# Recognition of Schistosoma nucleoside-diphosphate kinase by a minibinder

One lysine stood out on the target, Schistosoma nucleoside-diphosphate kinase. Lying in a loop near an aromatic and aliphatic patch, it paired with two acidic side chains of the starting 78-residue minibinder. Every structure and outcome here was computed, not measured in an assay.

Target sequence: MERTFIMVKPDGVQRGLVGEIIQRFERRGYKLVAIKMMHASEQLLQIHYEALKSLPFFPKLVAYMSSGPVVPMVFEGRKVIENGRTMLGATKPEASCPGSIRETTAKM

Starting binder: GFNIYATSFGDNVMFDVYYHTPDGRVAYFEAFYDENTERFVIVFPDEEDRELFDNDEALMADLQARLEEAYAAWLAAQ

In silico complex, binder last:
């Protein structure tokens, strides 16, 4: 069973995109098996982003990620490529992050 | 293949990356641009996903190239 962790960031929660992100994964045949809404502490973020601690944007990243709730999720699912549809065939990417650049990256 | 989504925080960007392996696994991780090295730093929430890249220099190079494209697009949209 394949699994995928994703996390909706504070701006996505504020803009109400949690449901749209879940829908995108479920439409691809994934099952939501865990979800939590939480406020990430600065202590947790220091551990999670330890590799970034020396970078100039690190304090801003921590401030951003702790500025509001986040929604970690875990999906499980099987590949749906055998049914003739993949992300390769998506013609209108639904918003998974507000203001984000979307791209279809599959090449044939 | 890679699906890459940008989130701005101040004048900086975070990329959420979904990598769809040829055998149907989906790996999720985050990427951040380091202006000093002009390279992306990758944060893997799941260490098993990092292993996909540890022994595949061509895959890591492809990811870096795709992140460069995403970063250029994000800059153009600012």
């Amino acid at each position: 069973m394949e699994r995928t962790f994703i996390m909706v960031k504070p701006d996505g929660v504020q803009r109400g995109l949690v449901g749209e992100i879940i829908q995108r994964f479920e439409r691809r045949g994934y099952k939501l098996v865990a979800i939590k809404m939480m406020h990430a502490s600065e202590q947790l973020l220091q551990i999670h982003y330890e590799a970034l601690k020396s970078l100039p944007f690190f304090p801003k990243l921590v401030a951003y990620m702790s500025s509001g709730p986040v929604v970690p999720m875990v999906f499980e699912g099987r590949k749906v490529i055998e049914n003739g549809r993949t992300m390769l065939g998506a013609t209108k990417p639904e918003a998974s992050c507000p203001g984000s650049i979307r791209e279809t990256t599959a090449k044939m | 293949g890679f699906n890459i989504y940008a989130t701005s925080f101040g004048d900086n960007v975070m990329f959420d990356v979904y990598y769809h392996t040829p055998d149907g696994r989906v790996a999720y991780f985050e990427a951040f641009y380091d202006e000093n090295t002009e390279r992306f730093v990758i944060v893997f929430p799941d260490e098993e996903d990092r292993e996909l890249f540890d022994n595949d220099e061509a895959l890591m190079a492809d990811l870096q190239a795709r992140l460069e494209e995403a970063y250029a697009a994000w800059l153009a949209a600012q």

Each candidate was made by changing the incumbent, the best binder so far, and was compared with it.

## Candidate 1

Thr7 to Tyr with Val41 to Ile was predicted to be tolerated, and the starting binder remained the incumbent. In a shifted pose, the new tyrosine on the first strand lay against target Lys9, whereas threonine had met target Tyr64. Isoleucine kept valine's contact with target Leu52, as suited a similar branched side chain.

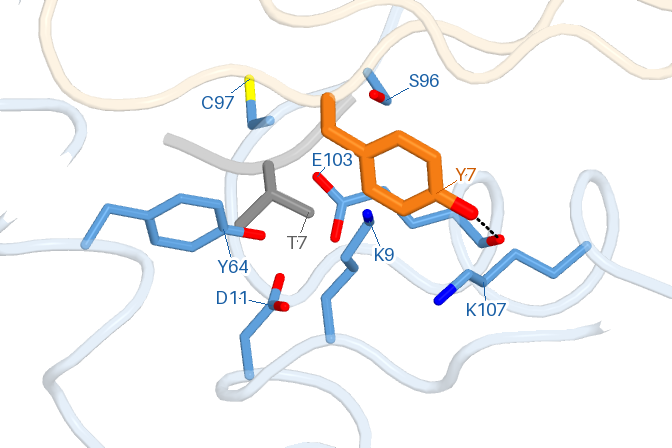
Thr7 to Tyr near target Lys9, Asp11 and Tyr64, with the old side chain gray, the new one orange and target residues blue. These views use one predicted model apiece and draw its polar contacts as dashes; a bond that most other predictions lack is treated as absent in the text.

## Candidate 2

Phe9 to Asp scored level with the incumbent and was not kept. The first-strand ring had rested on target Phe57, Lys60, Leu61 and Tyr64, while aspartate only grazed Tyr64. The binder shifted, and its Asp16 traded a salt bridge with target Lys9 for one with Arg85, which may have offset the lost packing.

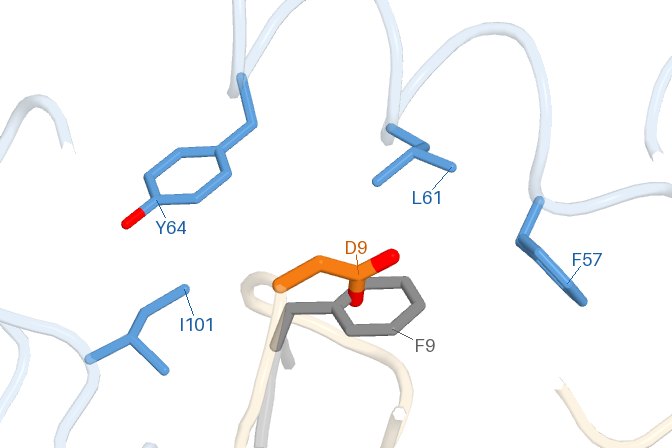
Phe9 to Asp near target Phe57, Leu61 and Tyr64, with the old binder overlaid on the new pose.

## Candidate 3

Tyr5 to Gln with Glu30 to Asp was predicted to be advantageous and became the incumbent. Position 5 went from marginal contact to none that persisted. On the third strand, aspartate kept the salt bridge to target Lys9 and hydrogen bond to Tyr49, but no longer packed against that tyrosine.

As the pose shifted, binder Gly24 and Tyr28 gained hydrogen bonds to target Tyr30 and the Met7 backbone, respectively. The shorter acid may have let the strand settle closer, though neither change was tested alone.

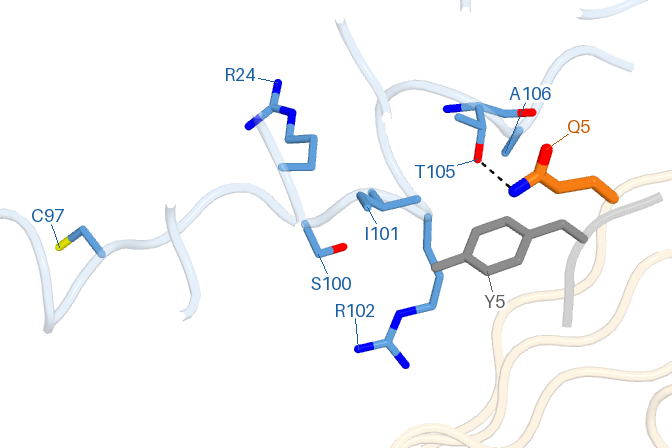
Tyr5 to Gln near target Cys97, Ser100 and Ile101.

## Candidate 4

Asn3 to Asp with Tyr28 to Gln scored far below the incumbent. Position 3 had no lasting contact either way. The third-strand tyrosine had packed against target Phe5 and Ile6 and hydrogen-bonded to Lys9 and the Met7 backbone. Glutamine did none of this, and the binder sat differently, making the missing ring the likelier cause.

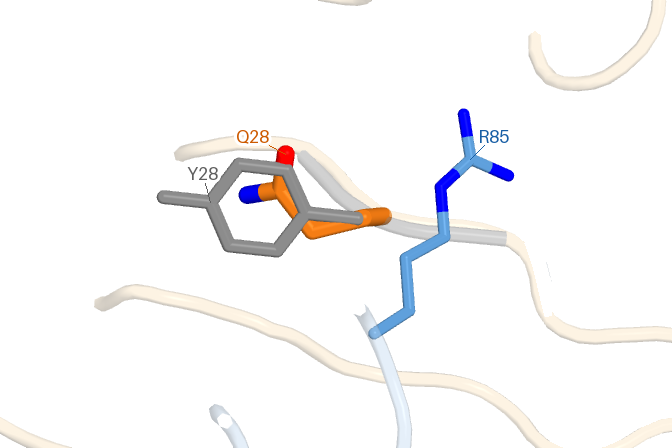
Tyr28 to Gln near target Arg85, with the old binder overlaid on the new pose.

## Candidate 5

Asp23 to Lys with Val26 to Ile was expected to help, and both were carried forward. Loop position 23 gave up a salt bridge with target Lys79 and lay against Glu2 instead. On the third strand, isoleucine retained valine's backbone hydrogen bond to target Thr4 and reached Phe25 and Tyr30. Added nonpolar contact and a positive charge near Glu2 could each have contributed, despite binder Glu48 now approaching that same acid.

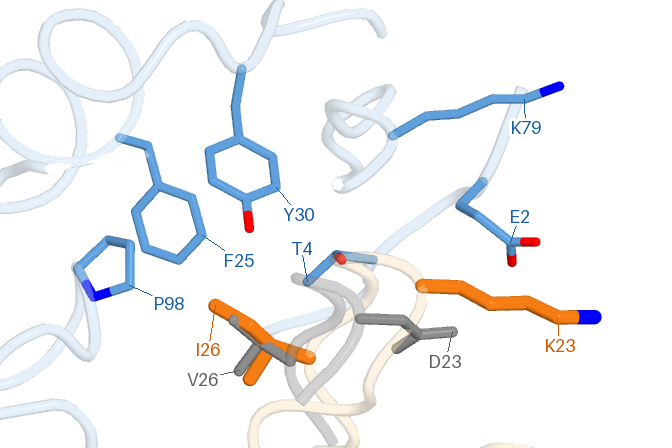
Val26 to Ile and Asp23 to Lys, with target Glu2, Thr4, Phe25, Tyr30 and Lys79.

## Candidate 6

Phe9 to Tyr with Asp30 to Asn was predicted to be severely damaging. The ring at position 9 lost target Phe57, while the neutral amide gave up the Lys9 salt bridge and scarcely reached Tyr49. Binder Tyr28 also lost both hydrogen bonds. Removing the charge plausibly mattered, but its effect could not be separated from that of the added hydroxyl.

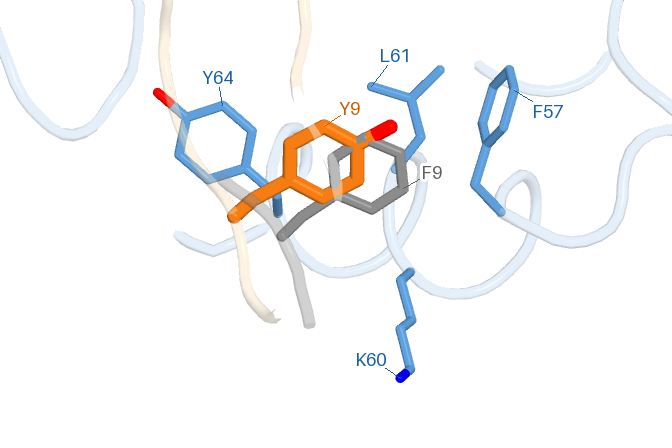
Phe9 to Tyr among target Phe57, Lys60, Leu61 and Tyr64.

## Candidate 7

Phe2 to Tyr with Phe32 to Tyr scored below the incumbent. Position 2 lost only a glancing contact. The third-strand ring at 32 still packed against target Tyr49, Leu52, Phe57 and Leu61, and added a hydrogen bond to Tyr49. However, the pose shifted and binder Tyr28 lost packing on target Phe5 and Met7. Accommodating the hydroxyl may have cost more than its bond returned.

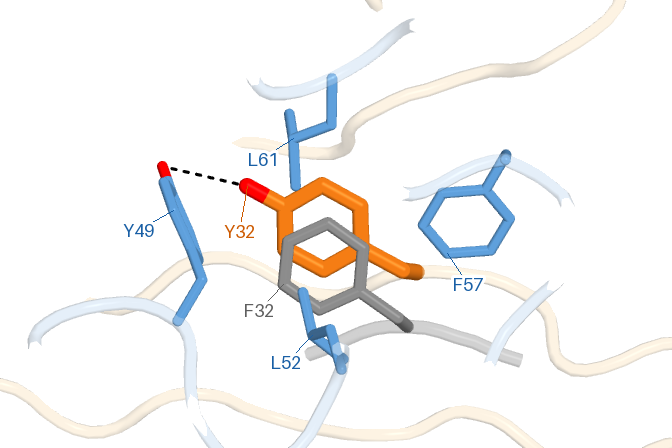
Phe32 to Tyr among target Tyr49, Leu52, Phe57 and Leu61.

## Candidate 8

Pro45 to Val was predicted to be tolerated, leaving the incumbent in place. The loop proline had touched target Phe5 and His48, and valine kept only Phe5. A compact nonpolar side chain apparently sufficed.

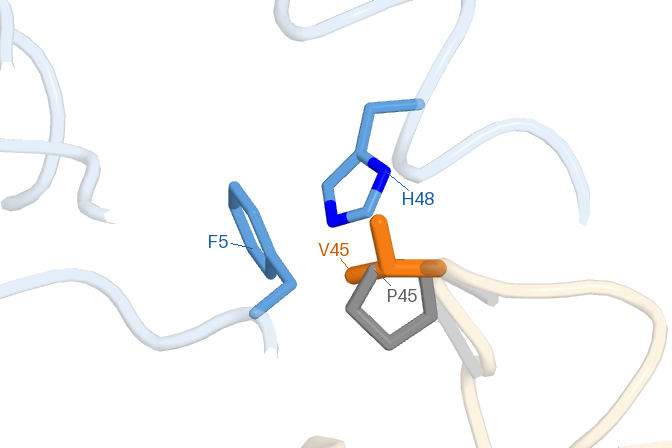
Pro45 to Val beside target Phe5 and His48.

## Candidate 9

Asn12 to Ser with Lys23 to Gln was expected to hurt. Serine on the second strand preserved contact with target Phe57, but glutamine lost lysine's contact with Glu2, and the pose shifted. The result was consistent with a useful positive charge at 23, without establishing it.

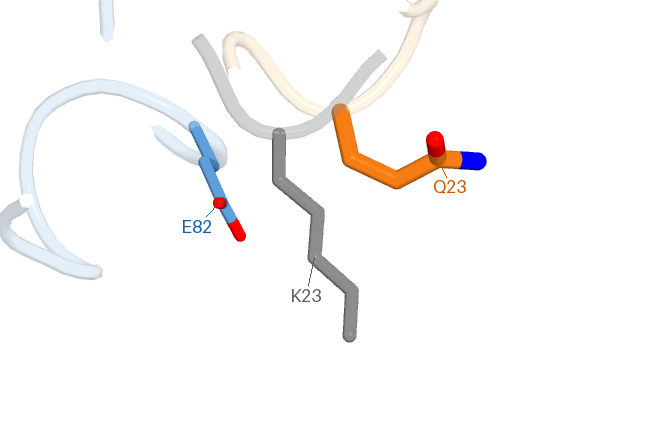
Lys23 to Gln near target Glu82, with the old binder overlaid on the new pose.

## Candidate 10

Met14 to Tyr with Ile26 to Trp fell far below the incumbent. On the second strand, tyrosine kept methionine's contacts with target Lys9, Tyr64 and Met65. Tryptophan abandoned target Thr4, Phe25 and Tyr30 for Arg85, Thr86, Gly89 and Ala90, and neighboring binder residues lost contacts too. The indole was probably too bulky for isoleucine's place.

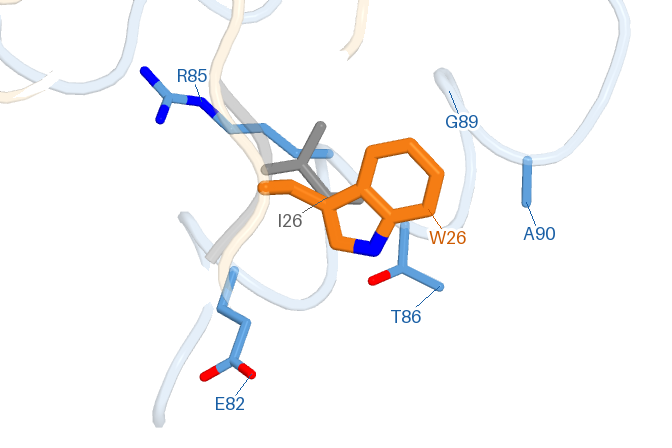
Ile26 to Trp near target Arg85, Thr86, Gly89 and Ala90, with the old binder overlaid on the new pose.

## Candidate 11

Phe9 to Asn with Ile26 to Glu was predicted to be highly damaging. No reliable arrangement of the complex emerged, so new contacts could not be assigned. Both changes replaced hydrophobic packing groups with polar ones. Since position 9 had accepted aspartate in the starting binder, a charge facing target Phe25 and Tyr30 was the stronger suspect.

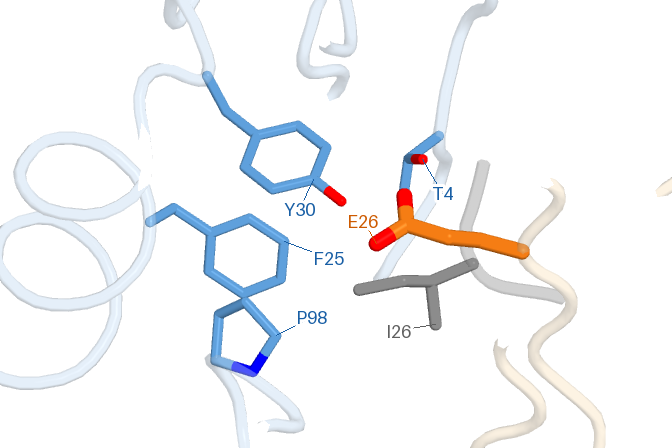
Ile26 to Glu, overlaid on the earlier design's pose, with target Thr4, Phe25 and Tyr30.

## Candidate 12

Pro45 to Tyr scored far below the incumbent. The binder adopted another pose, in which tyrosine kept target His48, lost Phe5, reached Pro98 and hydrogen-bonded through its backbone to Arg102. Because valine had been tolerated, bulk seemed a better explanation than the loss of proline's rigidity.

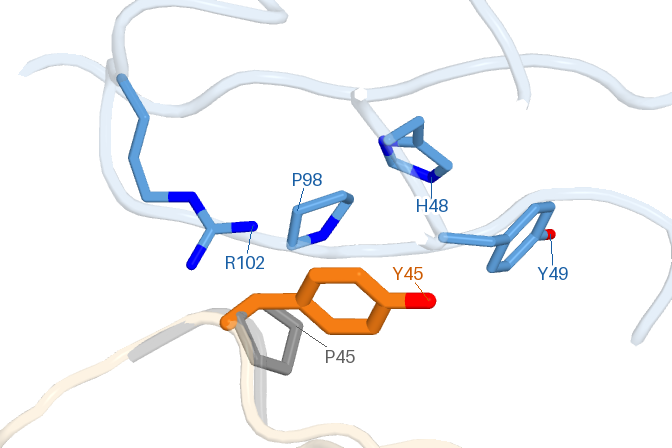
Pro45 to Tyr near target His48, Pro98 and Arg102, with the old binder overlaid on the new pose.

## Candidate 13

Asp30 to Glu with Phe32 to Tyr was expected to hurt greatly. Both kept their target partners, with glutamate adding packing and tyrosine a hydrogen bond, each at target Tyr49. Yet binder Tyr28 lost its hold on target Met7, and Pro45 left target His48. Two longer side chains meeting one tyrosine may have displaced the strand.

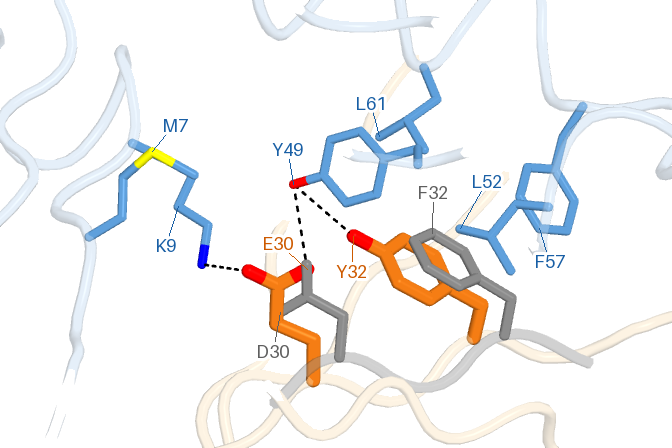
Phe32 to Tyr and Asp30 to Glu, with target Met7, Lys9, Tyr49 and Leu52.

## Candidate 14

Phe9 to Trp was predicted to be strongly damaging. The indole touched the same target residues as phenylalanine, but the binder shifted. Its Gly24, Ile26 and Tyr28 lost contacts with target Tyr30, Phe25 and Met7, respectively. The larger ring apparently fitted only at the third strand's expense.

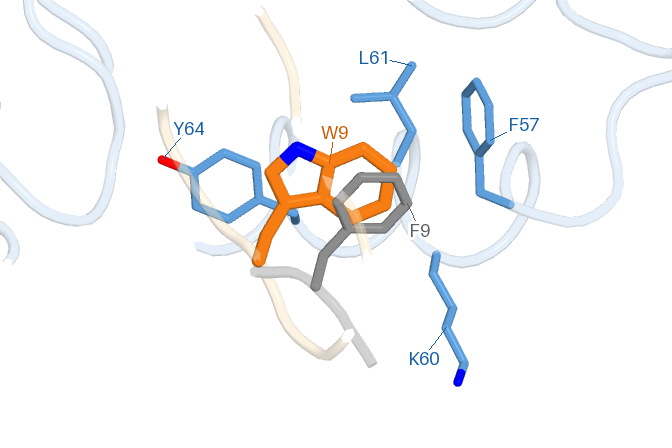
Phe9 to Trp among target Phe57, Lys60, Leu61 and Tyr64.

## Candidate 15

His20 to Leu with Asp30 to Glu scored below the incumbent. Second-strand position 20 remained on the fringe of the interface. Glutamate kept target Lys9 and Tyr49, but binder Tyr28 again lost target Met7. This recurrence suggested that the acid's length mattered, although leucine could have contributed.

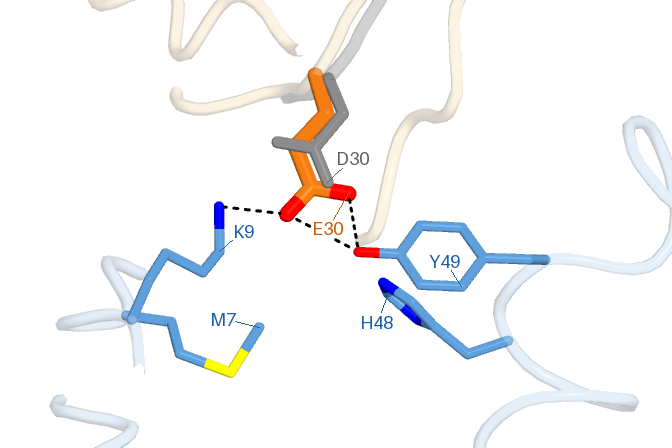
Asp30 to Glu near target Met7, Lys9, His48 and Tyr49.

## Candidate 16

His20 to Ala scored above the incumbent and replaced it. Histidine had brushed target Pro93, alanine brushed Cys97, and binder Asn3 gained contact with target Ser100. A smaller side chain may have eased the approach, but these sparse contacts did not clearly explain the gain.

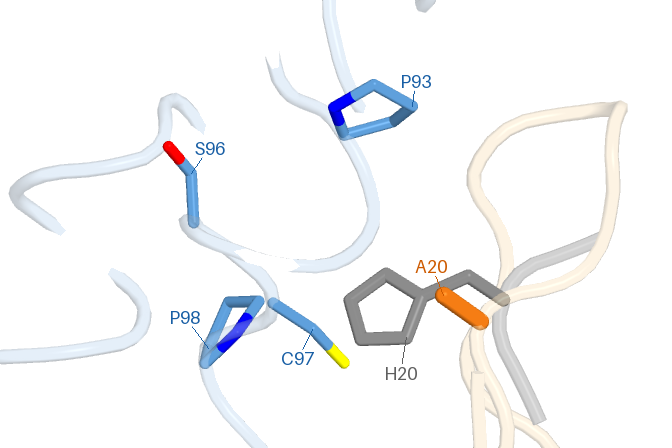
His20 to Ala near target Pro93, Ser96, Cys97 and Pro98.

## Candidate 17

Ala6 to Leu with Phe32 to Ile was expected to hurt badly. First-strand position 6 moved from grazing target Met108 to grazing Asp11. Isoleucine kept target Phe57 and Leu61 but lost Tyr49 and Leu52. It probably could not span the patch as the flat ring had, though the change at 6 was not excluded.

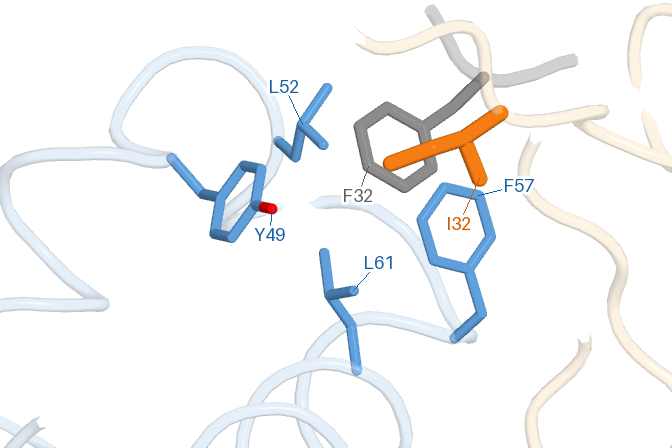
Phe32 to Ile among target Tyr49, Leu52, Phe57 and Leu61.

## What the target wanted

Candidate 16 was the best overall, scoring far above the start with a confidently predicted interface. It carried Tyr5 to Gln, His20 to Ala, Asp23 to Lys, Val26 to Ile and Glu30 to Asp.

Final binder: GFNIQATSFGDNVMFDVYYATPKGRIAYFDAFYDENTERFVIVFPDEEDRELFDNDEALMADLQARLEEAYAAWLAAQ

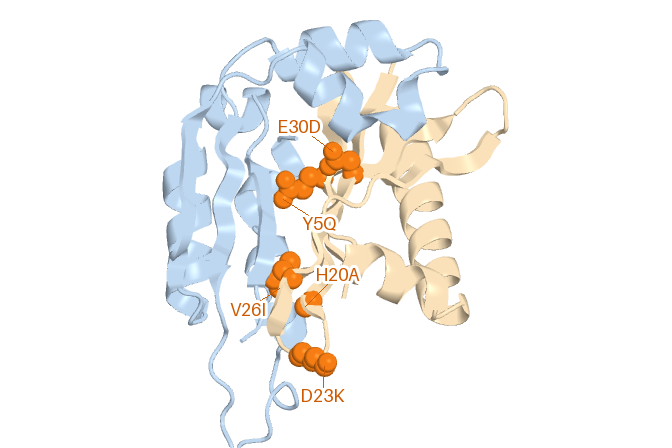
The final complex, with the target pale blue, the binder pale orange and side chains differing from the start as orange spheres.

The predictions favored an interface carried by the binder's third strand. It used a medium branched hydrophobe at 26 against target Phe25 and Tyr30, tyrosine at 28 along target Phe5 to Lys9, and phenylalanine at 32 across target Tyr49, Leu52, Phe57 and Leu61. A short acid at 30 joined binder Asp16 in pairing with target Lys9. Many of these preferences rested on paired changes and remained inferences.

Around that core, the predictions favored alanine at 20, a compact residue at 45 and, tentatively, lysine at 23 near target Glu2. Phenylalanine suited position 9, though aspartate was tolerated early on. They argued against extra bulk at 9, 26 or 45, a charge at 26, replacing the rings at 28 or 32, and lengthening or neutralizing the acid at 30. New local contacts generally failed to compensate when the third strand lost its existing ones.